# Nanobody recognition of a Yersinia 3'-5' exonuclease

The target was a 3'-5' exonuclease from Yersinia.

Target sequence: MNNLMIDIETLSQQQNAAIATIAAAFFDPTSGEVGAKFYARLDWEEDIKKGGHFSPNTIKWWLRQSSEARAEIVTDNNEHTCVALTDFYDFIIKHKPENFPLYVWAKSPSFDLAIIREAFVRYSISTAVVWKYWDERDVRTVEAIGKMLGILPRAKAKPTHHAMNDVHDQILAVSSVITRINSEFNLPPFGYEEETK

Starting nanobody, numbered sequentially along the chain: QVQLQESGGGLVQAGGSLRLSCAASGNTSNIGAMGWYRQAPGKEREFVAGISGGDTFYADSVKGRFTISRDNAKNTVYLQMNSLKPEDTAVYYCAARDYETGDRYWGQGTQVTVSS

Folding the sequences together gives this model.
């Protein structure tokens, strides 16, 4: 599997946001099959001391969420952020394919992936770009196409704001659209060939 | 299910050394990072040291005195504690995280007491 879905929860909307949780799963967009998964609850109080941003508006937003959603980000069962970020990098390296580029998906790359990249910089984690910026993929674009084609419903159930549930929902949305398109055009399974060709 | 077995705690004079060990057993296939936390009486549990892959991390209060290491073949993490101070007195907990579920596993803790 050479596709990775990522979702994060944060204490701010800025690029230097403190990260509360990271969820990721490898998947096959042509079948919806889910592979290796990663989930971490981060010590965002420590992240704030190290330069992570928090915003009063985002804090107020969290206070309005369900007790279940708040319990996932207010917990003693978290990880020191630099350890968790390094563990995330090692997870990606361990499970990424050798002969294919890694495609990384988020809803939106300009939020989730940008914040993760800034966090790697903030913690001086020597992992340069683990993926190329042109290999980033946007769930929102695929969802928009799926709604336009009548593949996806216009309205959705209310999100739970648990990052792993959001990863699962995003995988289902993307794979539903790609699977339907492949079926309508008798296309081979959607997968990128190596860029060097 | 992961089980963590700690050893090596005890009483030591200030300036002395101790070596803690923690062996992980059970279904360890998803164990990524491992580390050590400590809790002094009346204080919150605090991070001491962590290891993920070949990278090591330390709290500022222990840098240069403590060294974390890991034997991947034995799923065992070690904490070498040198130049111990009375403020290092705490219960030391081994921790591991299942990187798939985010679940934390804790040892029962081992008492480290540093006397002046």
């Amino acid at each position: 599997m050479n596709n990775l879905m990522i979702d994060i929860e944060t204490l701010s909307q800025q690029q230097n946001a403190a990260i509360a949780t990271i969820a990721a799963a490898f998947f096959d967009p042509t079948s919806g099959e889910v592979g290796a998964k990663f989930y971490a609850r981060l010590d965002w109080e420590e992240d704030i001391k190290k330069g992570g941003h928090f915003s009063p508006n985002t804090i107020k937003w969290w206070l309005r969420q369900s007790s279940e959603a708040r319990a996932e980000i207010v917990t003693d069962n978290n990880e020191h952020t630099c350890v968790a970020l390094t563990d995330f990098y090692d997870f990606i390296i361990k499970h990424k394919p050798e002969n294919f580029p890694l495609y990384v998906w988020a809803k939106s790359p300009s939020f989730d992936l940008a914040i993760i990249r800034e966090a790697f910089v903030r913690y001086s984690i020597s992992t340069a770009v683990v993926w190329k910026y042109w290999d980033e993929r946007d769930v929102r674009t695929v969802e928009a196409i799926g709604k336009m084609l009548g593949i996806l419903p216009r309205a959705k159930a209310k999100p739970t704001h648990h990052a792993m549930n959001d990863v699962h929902d995003q995988i289902l949305a993307v794979s539903s659209v790609i699977t339907r398109i492949n079926s309508e055009f008798n296309l081979p399974p959607f997968g990128y060939e190596e860029e060097t060709k | 299910q992961v089980q963590l077995q700690e050893s090596g705690g005890g009483l030591v004079q200030a300036g002395g050394s101790l070596r803690l060990s923690c062996a992980a057993s059970g279904n360890t296939s998803n164990i990524g990072a491992m580390g050590w936390y400590r809790q002094a009486p009346g204080k919150e549990r605090e991070f001491v040291a962590g290891i993920s892959g070949g990278d090591t991390f330390y709290a500022d209060s222990v840098k240069g005195r403590f060294t974390i290491s890991r034997d991947n073949a034995k799923n065992t993490v070690y904490l070498q504690m040198n130049s111990l101070k009375p403020e290092d007195t705490a219960v030391y907990y081994c921790a591991a995280r299942d990187y798939e579920t985010g679940d934390r596993y804790w040892g029962q803790g081992t008492q480290v007491t540093v006397s002046s």

All structures and effects described here were computed, and none was confirmed by experiment.

## The CDR3 loop and the target's acidic helix

Step 1 put alanine in place of the nanobody's Thr101, a CDR3 residue that only grazed the target's Tyr39 and Arg41. The variant was expected to be a weaker binder than its parent, the best design so far, and was set aside. Alanine made the same faint contacts, and the nanobody's Asp103 gained a salt bridge to Arg41, so the contacts did not explain the loss.

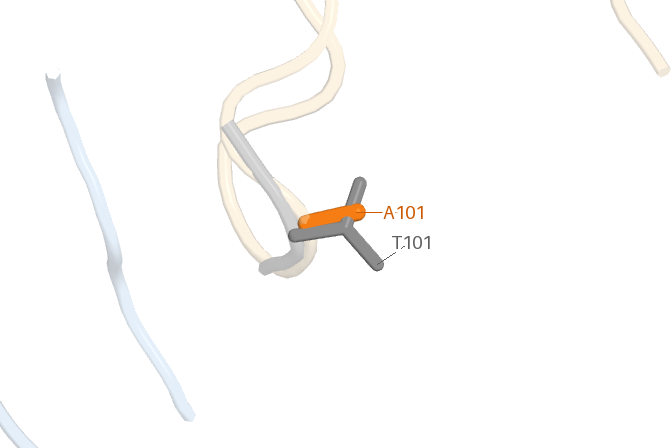
Alanine in place of Thr101, with no target residue near enough to draw; close-ups show old side chains in gray, new ones in orange and target residues in blue. Here and below, any dashes link polar atoms that lie close in one sampled model; the description keeps to bonds found in a majority of the models.

Step 2 tried tyrosine in place of Ser52 in CDR2. The serine lay against the target's Thr86 and Asp87 and hydrogen-bonded to Asp87 and Asp90. A much weaker binder was expected, and the parent stayed. No reliable binding pose emerged, probably because an aromatic ring could not fit where a small hydroxyl met the helix.

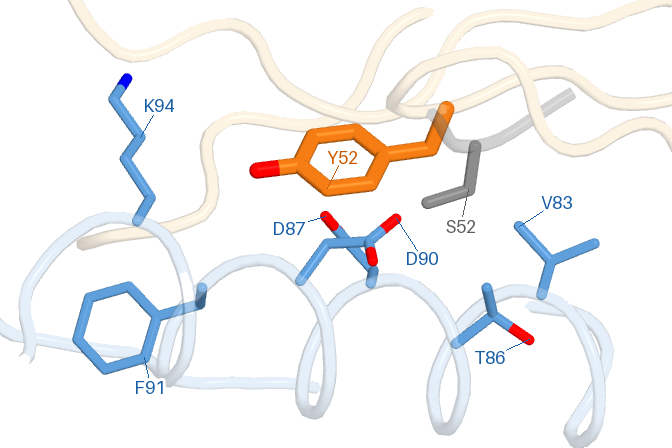
Tyrosine in place of Ser52, beside the target's Thr86, Asp87 and Asp90.

In step 3, glutamate took the place of Asp55, a CDR2 residue resting on the target's Thr86. Predicted binding was about the same, and aspartate was kept. The longer acid touched the same threonine, suggesting that side-chain reach mattered little here.

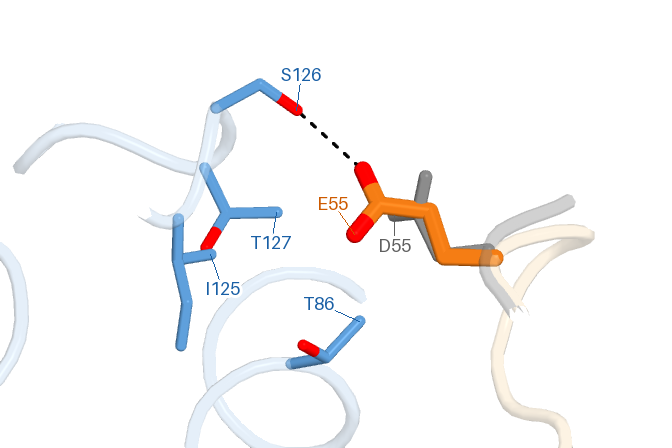
Glutamate in place of Asp55, with the target's Thr86 and Ile125 to Thr127.

Step 4 placed leucine at Gly53, whose backbone hydrogen-bonded to the target's Asp90. The variant was expected to bind about as well as the parent and was not adopted. Leucine kept the bond and packed against Asp90, but the nanobody's Ser52 lost its bond to the Asp87 backbone, perhaps offsetting the gain.

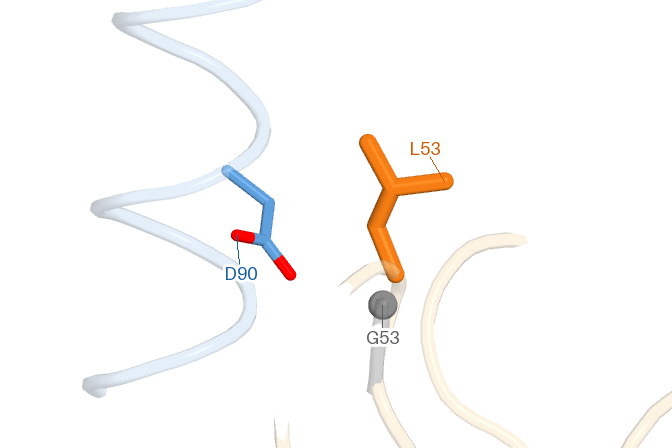
Leucine in place of Gly53, beside the target's Asp90.

Step 5 combined two CDR1 mutations, asparagine in place of Gly32 and isoleucine in place of Ala33. The glycine brushed the target's Asp87, while the alanine packed against it and bonded to it through the backbone. The pair was expected to be a weaker binder and was dropped. Asn32 hydrogen-bonded to Asp87 and Asp90, and Ile33 touched the target's Glu79, Val83 and Asp87. However, backbone-mediated bonds to the helix disappeared at nanobody positions 33, 52 and 53. The added bulk may have displaced these loops, though neither mutation could be blamed alone.

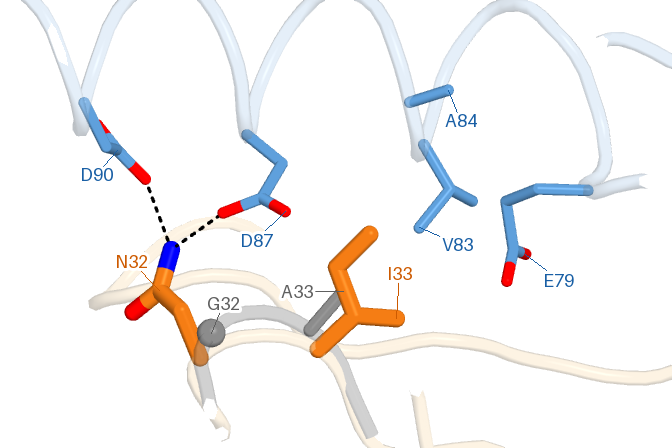
Asparagine in place of Gly32 and isoleucine in place of Ala33, with the target's Glu79, Val83, Asp87 and Asp90.

## The target's loop and helix face

Step 6 introduced glycine in place of Arg104 in CDR3. The arginine packed on the target's Asn77, bonded to the Asn78 backbone and formed a salt bridge with Glu79. Expected binding hardly changed, and the parent was retained. Glycine made only a backbone bond to Asn77, while the nanobody's Tyr37 lost its bond to Glu79 and its Arg97 left the target's Phe38. The salt bridge therefore seemed dispensable.

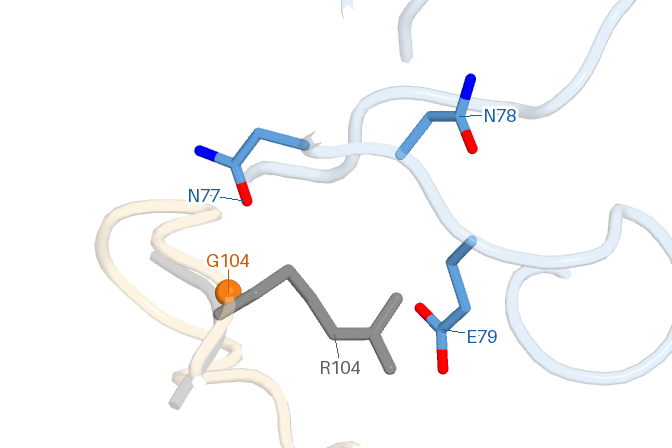
Glycine in place of Arg104, with the target's Asn77, Asn78 and Glu79.

Step 7 paired lysine in place of Ala33, next to the target's Asp87, with asparagine in place of Arg104, the partner of its Glu79. This design was expected to be a far weaker binder and was discarded. The complex could not be modelled with confidence. Since position 104 had tolerated glycine, crowding by lysine was the likelier, though unproven, cause.

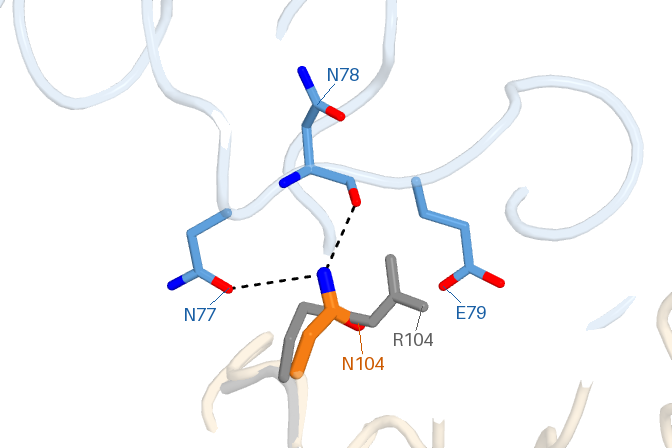
Asparagine in place of Arg104, beside the target's Asn77, Asn78 and Glu79.

Step 8 again put tyrosine in place of Ser52, which bonded to the target's Asp87 and Asp90, and added tyrosine in place of Phe57, which covered the target's Cys82, Val83 and Thr86. Predicted binding fell sharply, leaving the parent in place. No dependable pose was found. Tyr52 alone had done as much, so the effect of Tyr57 remained unknown.

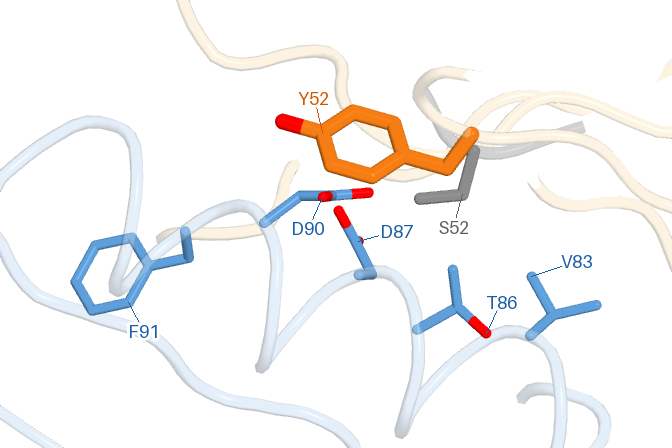
Tyrosine in place of Ser52, with the target's Val83, Thr86, Asp87 and Asp90.

In step 9, lysine replaced Ala33 against the target's Asp87, and phenylalanine replaced Thr101, in slight contact with its Tyr39 and Arg41. The expectation was a much weaker binder, which was not kept. Its placement on the target was uncertain. Both lysine-bearing designs had fared alike, hinting that space at position 33 mattered more than complementary charge, although lysine was never tested alone.

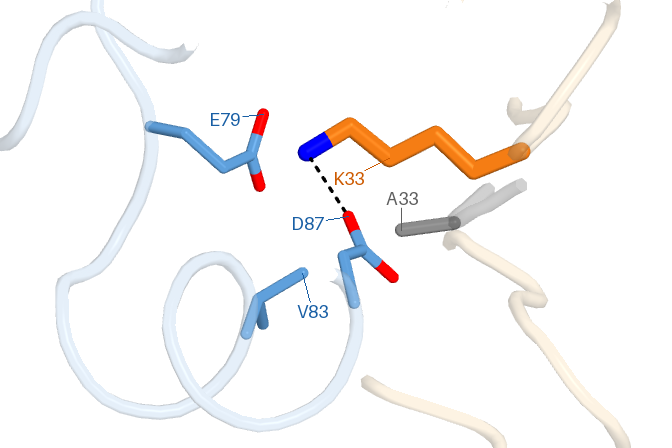
Lysine in place of Ala33, with the target's Glu79, Val83 and Asp87.

Step 10 tested aspartate in place of Ser52, the hydrogen-bond partner of the target's Asp87 and Asp90. The variant was expected to be a far weaker binder, so serine stayed. No credible pose resulted. Aspartate would have traded a hydrogen-bond donor for a negative charge beside two carboxylates; together with the tyrosine result, this suggested a need for a small, neutral donor.

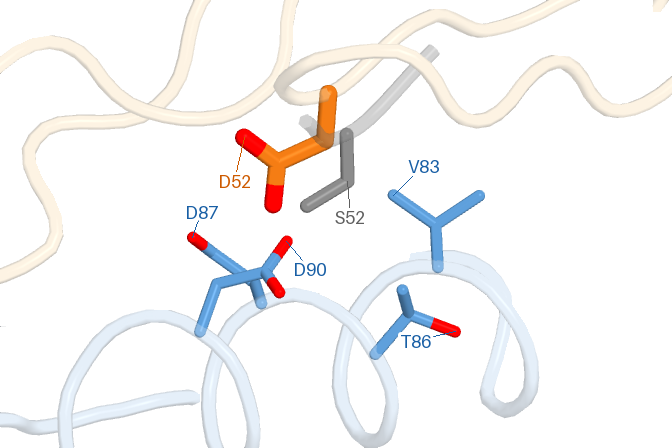
Aspartate in place of Ser52, near the target's Thr86, Asp87 and Asp90.

## The strand edge and the helix rim

Step 11 put threonine in place of Gly102 in CDR3, whose backbone bonded to the target's Tyr39 backbone and to Arg41. A much weaker binder was predicted, and the mutation was dropped. Threonine packed on the target's Phe38 and Tyr39 but made neither bond. The nanobody's Tyr99 lost its own backbone bond to Tyr39 and gained contacts with Asp87, while its Tyr37 and Ser52 each lost a bond. A side chain here apparently pried CDR3 off the strand.

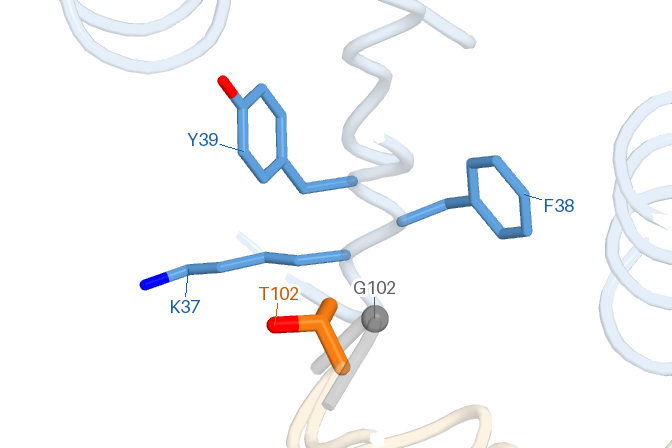
Threonine in place of Gly102, with the target's Lys37, Phe38 and Tyr39 and the old binder laid onto the new pose.

Step 12 offered asparagine in place of the same Gly102, against the target's Tyr39 and Arg41. It too was expected to be a far weaker binder and was set aside. No trustworthy pose was obtained. The loop probably depended on glycine's small size or backbone freedom.

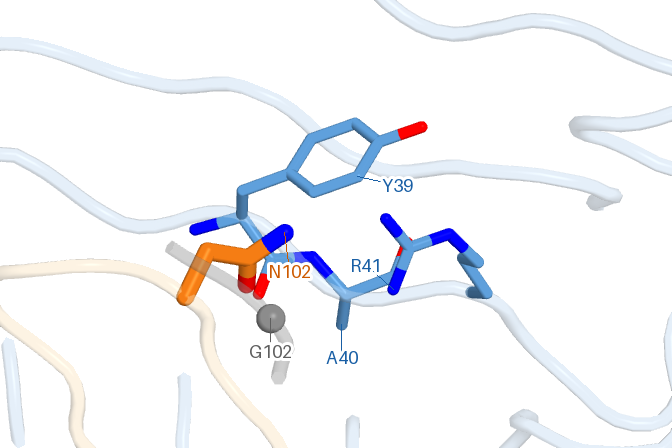
Asparagine in place of Gly102, laid onto the parent's pose beside the target's Tyr39, Ala40 and Arg41.

Step 13 brought tyrosine in place of Glu100, which leaned on the target's Lys37, and asparagine in place of Thr101, which skimmed its Tyr39 and Arg41. Expected binding was much weaker, and the parent stood. Without a convincing pose the cause was unclear, though losing an acid near Lys37 or reshaping the loop could have contributed.

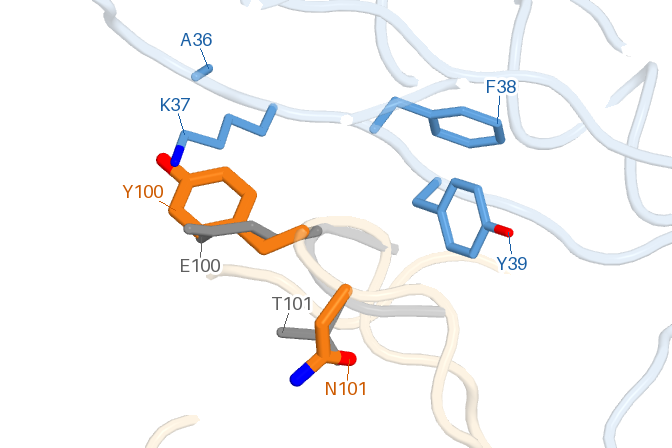
Tyrosine in place of Glu100 and asparagine in place of Thr101, with the target's Ala36 to Tyr39.

Step 14 set arginine in place of Gly53, the backbone partner of the target's Asp90. The variant was expected to be neither a stronger nor a weaker binder, and glycine was kept. Arginine packed on Asp90 but formed no salt bridge and lost the backbone bond. As with leucine, there seemed to be room but little to gain.

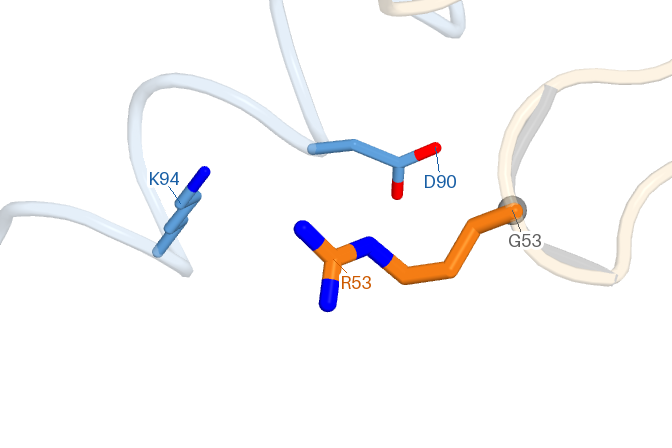
Arginine in place of Gly53, with the target's Asp90 and Lys94.

## Around the target's Glu79 and Phe38

Step 15 put histidine in place of Arg97 in CDR3. The arginine packed on the target's Phe38 and Ala40, bonded to the Tyr39 backbone and formed a salt bridge with Asp87. The variant was expected to be a stronger binder and became the parent. Histidine kept the Tyr39 and Ala40 contacts, gave up the salt bridge, and packed on and bonded to the target's Glu79. The nanobody's Arg104 gained packing on Asn78 and its Trp106 a bond to Asn77, although Tyr37 lost its bond to Glu79 and Gly102 its bond to Tyr39. The compact ring may have let CDR3 settle closer to the target's loop.

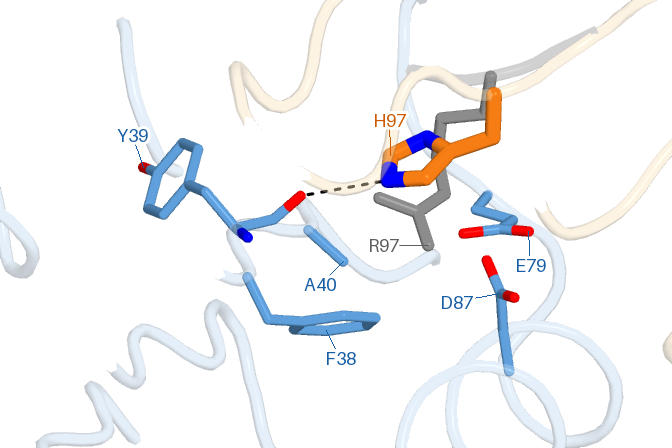
Histidine in place of Arg97, with the target's Phe38, Tyr39, Ala40, Glu79 and Asp87.

Step 16 combined asparagine in place of Gly32, barely in reach of the target's Asp87, with methionine in place of Arg104, which now lay along its Asn77 to Glu79 and bonded to the Asn78 backbone. A stronger binder was expected, and both mutations were carried forward. Asn32 hydrogen-bonded to Asp87 and Asp90, while Met104 preserved the packing and bonded to Asn77 through its backbone. The nanobody's Tyr37 gained a bond to the target's His80 backbone, whereas Ala33 and Trp106 each lost a bond. Asn32 had made the same bonds in step 5 and may have been better served by a small neighbor, but the credit could not be divided.

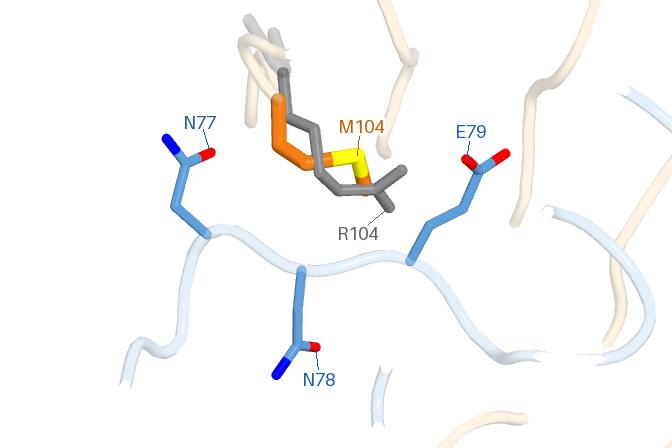
Methionine in place of Arg104, beside the target's Asn77, Asn78 and Glu79.

Step 17 tried threonine in place of Ser29, a CDR1 residue just touching the target's Lys94, and tryptophan in place of Tyr99, which packed on the target's Phe38, Phe91 and His95 and paired with the Tyr39 backbone. Predicted binding was essentially unchanged, so the parent remained. Thr29 made no steady contact. Trp99 kept the tyrosine's contacts and also reached Asp90 and Lys94, and the nanobody's Glu100 regained Lys37. The extra surface brought no evident net benefit.

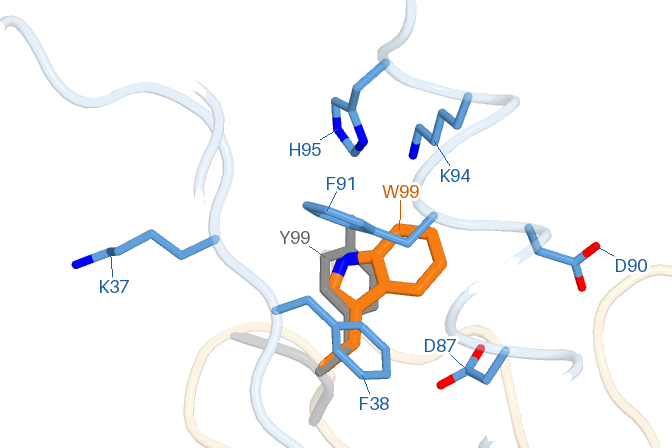
Tryptophan in place of Tyr99, with the target's Phe38, Asp90, Phe91, Lys94 and His95.

## The interface as a whole

The best design came from step 16 and carried Asn32, His97 and Met104. It was expected to be a much stronger binder than the starting nanobody, with a confidently modelled interface.

Final sequence: QVQLQESGGGLVQAGGSLRLSCAASGNTSNINAMGWYRQAPGKEREFVAGISGGDTFYADSVKGRFTISRDNAKNTVYLQMNSLKPEDTAVYYCAAHDYETGDMYWGQGTQVTVSS

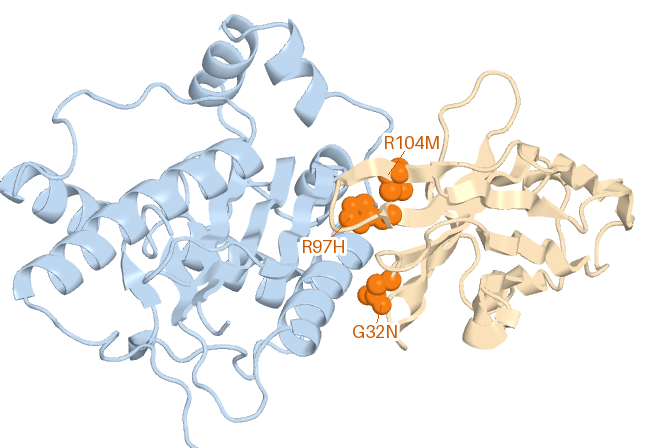
The final complex, with the target in pale blue, the nanobody in pale orange and side chains differing from the start as orange spheres.

The predictions favored neutral hydrogen-bond donors facing the target's Asp87 and Asp90: serine at nanobody position 52 and, with less certainty, asparagine at 32 beside a small Ala33. The nanobody's Phe47 and Phe57 covered the target's Val83 patch, and either aromatic tried at 99 fitted against Phe38, Phe91 and His95. Histidine at 97 linked the target's Tyr39 backbone, Glu79 and, in the final model, Asp87. Glycine was preferred at 102, while 104 needed no positive charge.

The predictions disfavored bulk or negative charge at nanobody position 52, side chains at 102 and probably large residues at 33. Every design that altered Thr101 also scored as a weaker predicted binder, for unclear reasons. Although this face of the target was acidic, the modelled interface rewarded close fit and hydrogen bonding more than added positive charge.